# An antibody against a bacterial BRCT domain

The target is a bacterial BRCT domain-containing protein. Its site is mostly helical, mixing charged and hydrophobic side chains, and runs into a loop at the end of the sequence shown.

Target sequence: MISGKSFAFTGEMTTMSRKHAQEEVLRRGGSIPSSVTRELDFLVVGSKNSPLINNGNGKKGKKLRKVEELNQRGDKIQIITEGQFIDMLQVEM

Starting antibody Fv: VH: QITLKESGPTLVKPTQTLTLTCTVSGFLLSSAVMHWIRQPPGKALEWLGVISTQGRTGYNAAFMSRLTITKDNSKNQVVLTMNNMDPVDTATYYCARTESYYFYFDYWGQGTLVTVSS VL: DIQMTQSPSSLSASVGDRVTITCKASQDIRKYLAWYQQKPGKAPKLLIYDASNRATGVPDRFSGSGYGTDFTFTISSLQPEDIATYFCQQTFSFPLTFGQGTKLEIK

Antibody residues are marked heavy or light, and unmarked residues belong to the target. Numbering is sequential along each chain, without an antibody scheme. All structures and outcomes are computed predictions, unconfirmed by experiment. Each candidate is built from and compared with the reference, the best design so far.

## The heavy loops and the target's helices

Problem: Heavy Y101E replaces a ring resting against Met16, His20 and Leu89, while light L96I changes a residue grazing Met93. How does the candidate fare?

Solution: It ranks far worse, and the complex cannot be placed reliably. A charge beside Met16 and Leu89 may be costly, but the mutations cannot be judged separately.

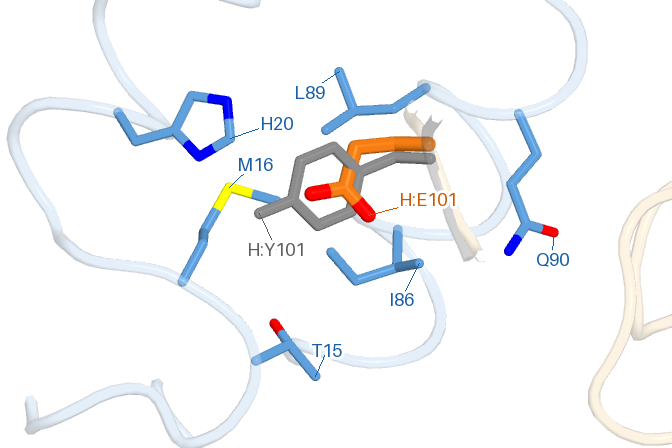
Heavy Y101E is shown near Met16, His20 and Leu89, with the old side chain gray, the new one orange and target residues blue. Here and below, any dashes link polar atoms that lie close in one sampled model; the text goes by what most predictions agree on, which may be fewer bonds.

Problem: Heavy Y101W enlarges that same ring, and light R30Y removes a positive charge close to Arg27. What follows?

Solution: The pair is expected to hurt. The tryptophan adds contacts with Glu24 and Ile86, while light Tyr30 finds no steady partner. Backbone hydrogen bonds to Asp87 and Gln90 disappear elsewhere, suggesting that the heavy loops shift.

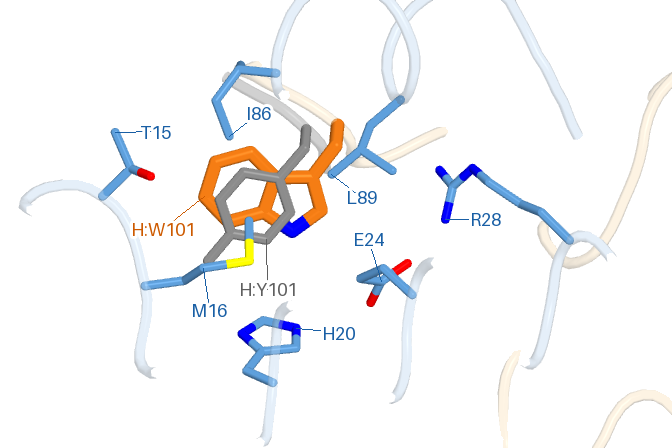
Heavy Y101W is shown with Met16, His20, Glu24, Ile86 and Leu89.

Problem: Heavy T53A removes a hydroxyl that hydrogen-bonds to Asp87 and Gln90. Does the ranking move?

Solution: It stays about level. The alanine bonds to both residues through backbone atoms, which may make the hydroxyl dispensable.

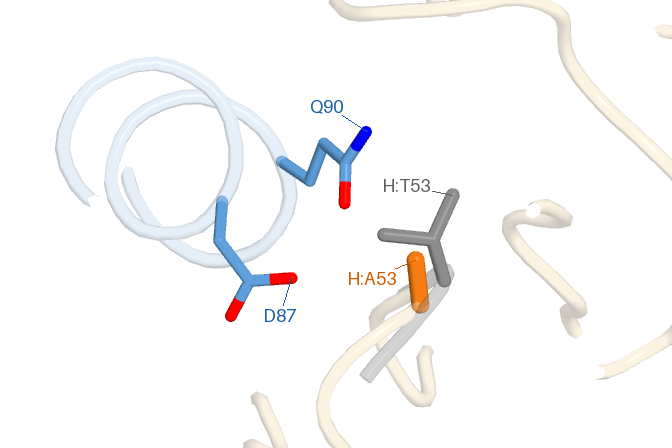
Heavy T53A is shown beside Asp87 and Gln90.

Problem: Heavy Q54G removes a side chain lying against Asp87, and heavy Y102G removes one without steady target contact. What is predicted?

Solution: This candidate ranks lower. Heavy Gly54 keeps the backbone hydrogen bond to Asp87 but loses the packing, and heavy Tyr101 leaves Leu89. The glycines may also loosen their loops.

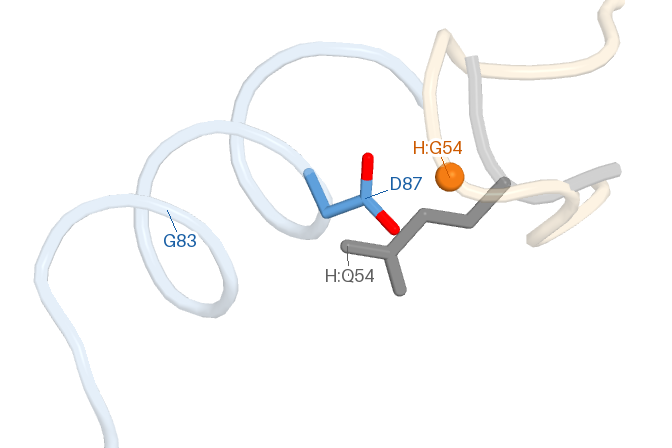
Heavy Q54G is shown with Gly83 and Asp87.

## Around Arg27 and the target's tail

Problem: Heavy Ser52 hydrogen-bonds to Asp87 and meets Gln90, while light Phe94 lies along Val91, Glu92 and Met93. What do heavy S52A and light F94L do?

Solution: They are predicted to destabilize the complex greatly, leaving its arrangement uncertain. Losing the hydroxyl, the broad ring or both could be responsible.

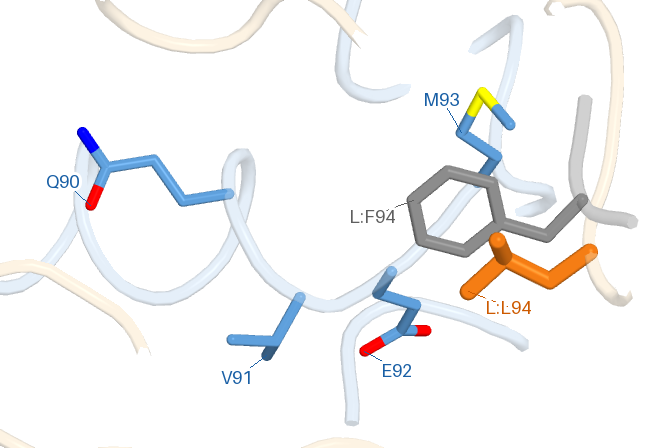
Light F94L is shown with Val91, Glu92 and Met93.

Problem: Light F92Y alters a residue with packing and a backbone hydrogen bond to Arg27, and light L96K puts a charge where leucine skims Met93. How do they rank?

Solution: They come out behind in the prediction. Light Tyr92 only brushes Arg27, and light Lys96 has no steady contact. Met93 loses its packing with heavy Phe103 and its backbone bond with light Phe94, perhaps because lysine disturbs this hydrophobic corner.

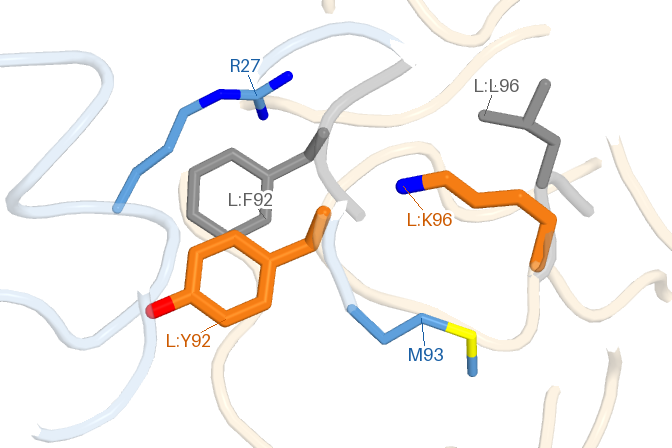
Light F92Y and light L96K are shown with Arg27 and Met93.

Problem: Heavy T57I changes a residue at the edge of Val91, and heavy Y101N replaces the ring against Met16, His20 and Leu89. What is the effect?

Solution: The candidate ranks worse. Heavy Ile57 remains peripheral, and heavy Asn101 only grazes Met16 and Ile86. A short polar side chain probably covers this patch poorly.

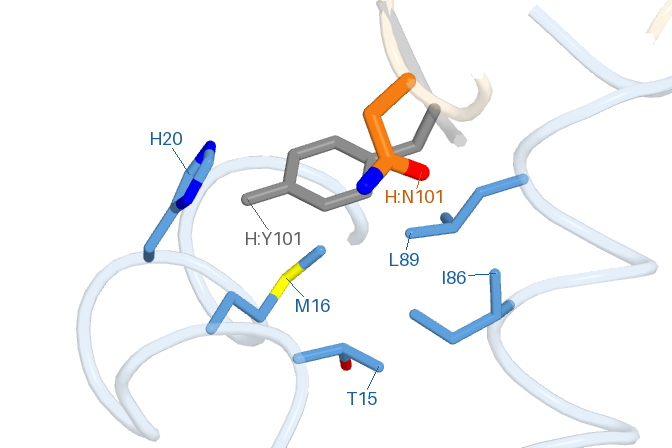
Heavy Y101N is shown with Met16, His20, Ile86 and Leu89.

Problem: Heavy Gly58 just reaches Val91, and light Tyr32 leans on Arg27. What happens with heavy G58D and light Y32D?

Solution: The mutations are expected to hurt, and no dependable structure emerges to explain why. An acid near Arg27 may not replace a ring's packing, or one near Val91 may be unwelcome.

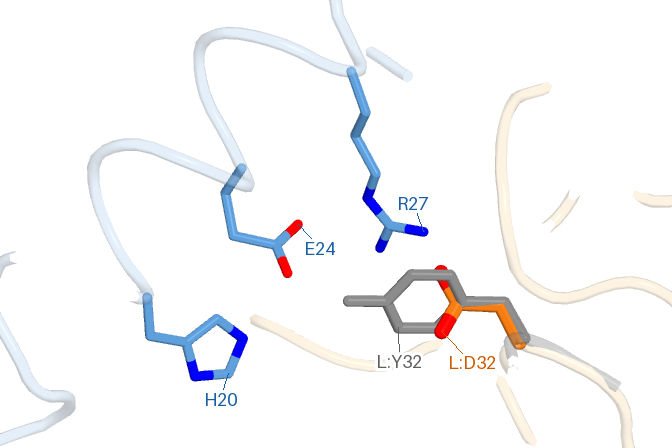
Light Y32D, laid onto the reference's pose, is shown with His20, Glu24 and Arg27.

Problem: Light S93L enlarges a residue in faint contact with Met93. How does it compare?

Solution: The ranking is essentially unchanged. The leucine settles against Met93, but light Phe94 loses its backbone bond there, so the effects may cancel.

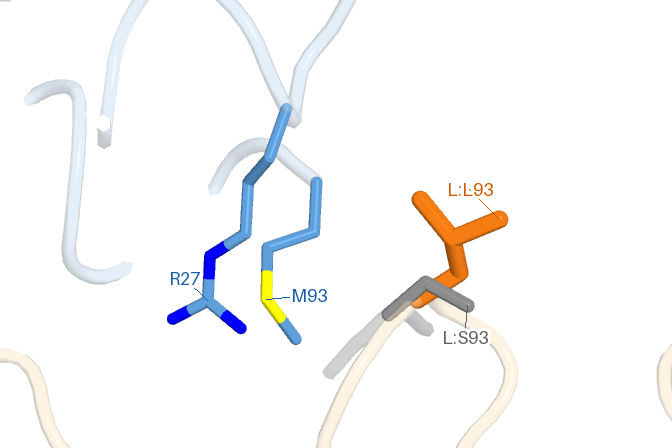
Light S93L is shown with Arg27 and Met93.

## The helical face and its borders

Problem: Heavy Y101I replaces the ring against Met16, His20 and Leu89, and light T91D changes a residue with a backbone hydrogen bond to Arg27. What results?

Solution: The candidate ranks better and becomes the reference. Heavy Ile101 fits against Glu24, Ile86 and Leu89, and light Asp91 keeps the backbone bond. A compact hydrophobe may suit the patch better than rings or polar groups, and the acid may complement Arg27, though no salt bridge appears. Neither mutation can take sole credit.

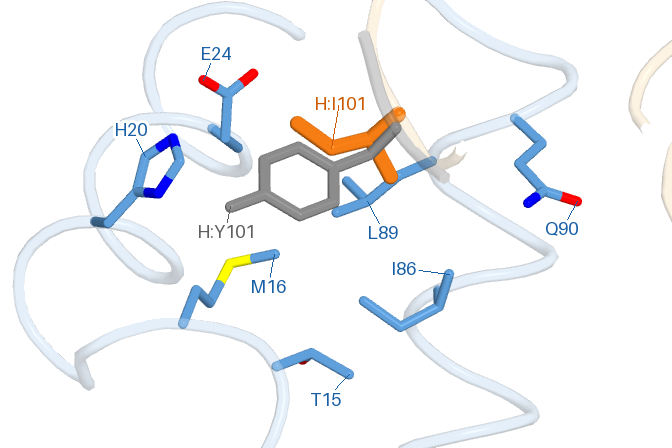
Heavy Y101I is shown with Met16, His20, Glu24, Ile86 and Leu89.

Problem: Heavy V33N makes a residue against Gln90 polar, and light S93W adds bulk where serine brushes Met93. What is expected?

Solution: The pair falls far behind in the prediction, without a trustworthy placement. Since leucine is tolerated at light position 93, either tryptophan's greater size or the loss of heavy Val33 may be responsible.

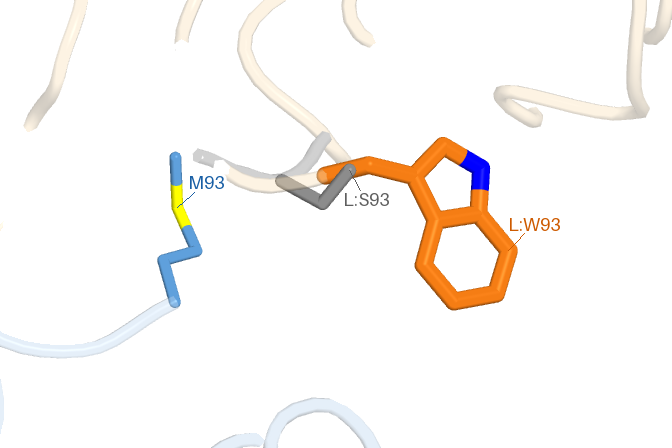
Light S93W, laid onto the reference's pose, is shown with Met93.

Problem: Heavy G58V adds a side chain where glycine scarcely meets Val91. Does it matter?

Solution: The candidate roughly ties with the reference, which stays. The valine rests against Val91, but heavy Val50 loses that contact, suggesting an even trade.

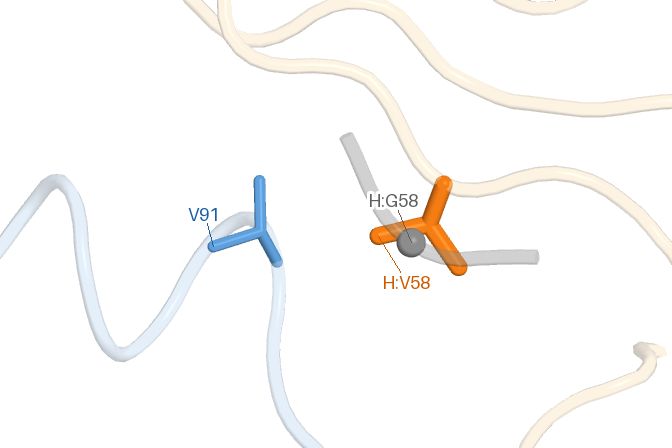
Heavy G58V is shown beside Val91.

Problem: Heavy A32G trims a residue without steady target contact, and heavy Q54F replaces the glutamine against Asp87. How do they fare?

Solution: They rank higher, and both join the reference. Heavy Phe54 spreads across Gly83, Gln84 and Asp87 and keeps the backbone bond, while heavy Gly32 still has no steady partner. The ring plausibly covers helix surface left open by Gly83, although the heavy glycine could contribute indirectly.

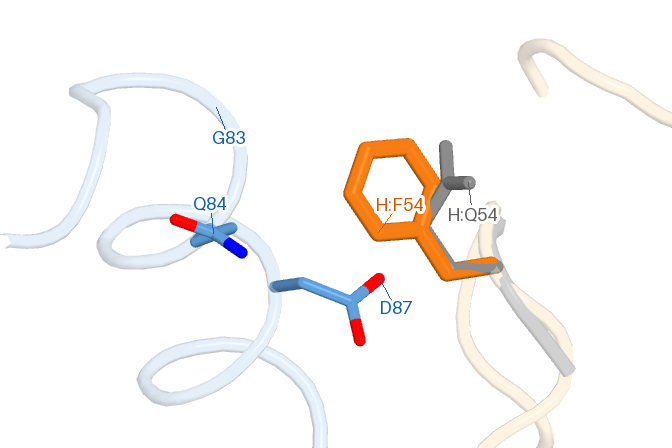
Heavy Q54F is shown with Gly83, Gln84 and Asp87.

## The CDR3 loops

Problem: Light Asp91 now only skims Arg27 and Met93, while light Phe94 lines Val91, Glu92 and Met93. What do light D91L and light F94L do?

Solution: A large destabilization is predicted. Light Leu91 makes a backbone bond to Arg27, but light Leu94 loses Val91 and the backbone bond to Met93. Both candidates carrying light F94L rank far lower, which implicates the ring without isolating it.

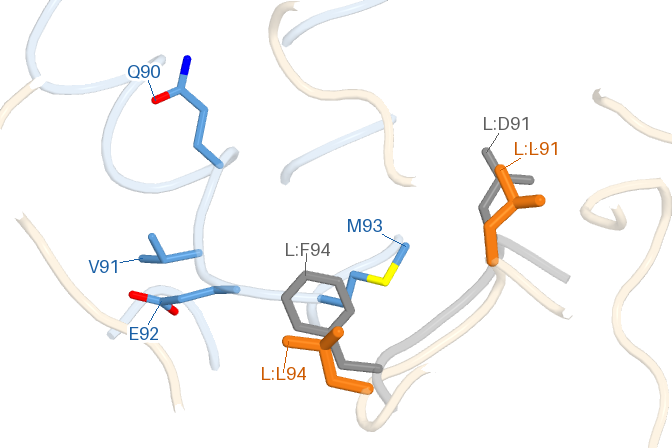
Light F94L and light D91L are shown with Gln90, Val91, Glu92 and Met93.

Problem: Heavy Y102K replaces a ring that now grazes His20. Where does this candidate rank?

Solution: It comes out ahead in the prediction and becomes the reference. The lysine has no steady target contact; heavy Thr53 gains a backbone bond to Asp87, and heavy Ile101 loses Ile86. These contacts do not clearly explain the gain.

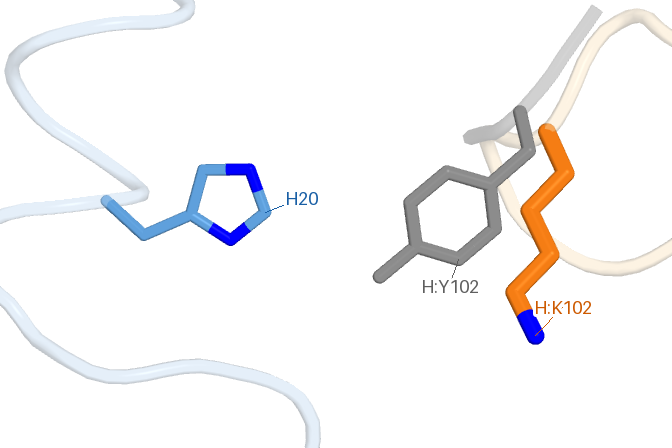
Heavy Y102K is shown with His20.

## The whole interface

The best design carries heavy A32G, Q54F, Y101I and Y102K with light T91D. It ranks far better than the start, and its interface is confidently predicted.

Final sequence: VH: QITLKESGPTLVKPTQTLTLTCTVSGFLLSSGVMHWIRQPPGKALEWLGVISTFGRTGYNAAFMSRLTITKDNSKNQVVLTMNNMDPVDTATYYCARTESIKFYFDYWGQGTLVTVSS VL: DIQMTQSPSSLSASVGDRVTITCKASQDIRKYLAWYQQKPGKAPKLLIYDASNRATGVPDRFSGSGYGTDFTFTISSLQPEDIATYFCQQDFSFPLTFGQGTKLEIK

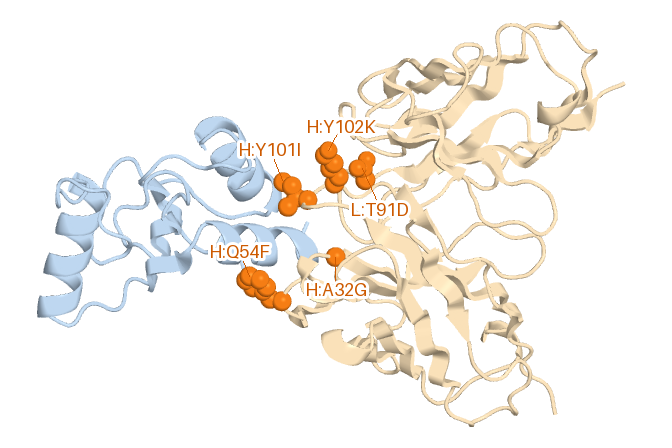
The final complex is shown with the target pale blue, the antibody pale orange and the mutated side chains as orange spheres.

The predictions favor a polar grip on Asp87 and Gln90, surrounded by hydrophobic packing. Heavy Ser52 and Thr53 supply hydrogen bonds, though the latter tolerates alanine, and heavy Arg56 forms a salt bridge with Asp87. Heavy Val33, Val50 and Phe103 join light Phe94 in covering Gln90 through Met93, while light Tyr32 and Phe92 hold Arg27.

They also favor a compact hydrophobe at heavy 101 paired with aspartate at light 91, an aromatic ring at heavy 54 paired with glycine at heavy 32, and lysine at heavy 102. The changes to avoid, all inferred from paired mutations, include shrinking light Phe94, putting acidic, short polar or oversized residues at heavy 101, and adding charge beside Val91 or Met93 through heavy 58 or light 96.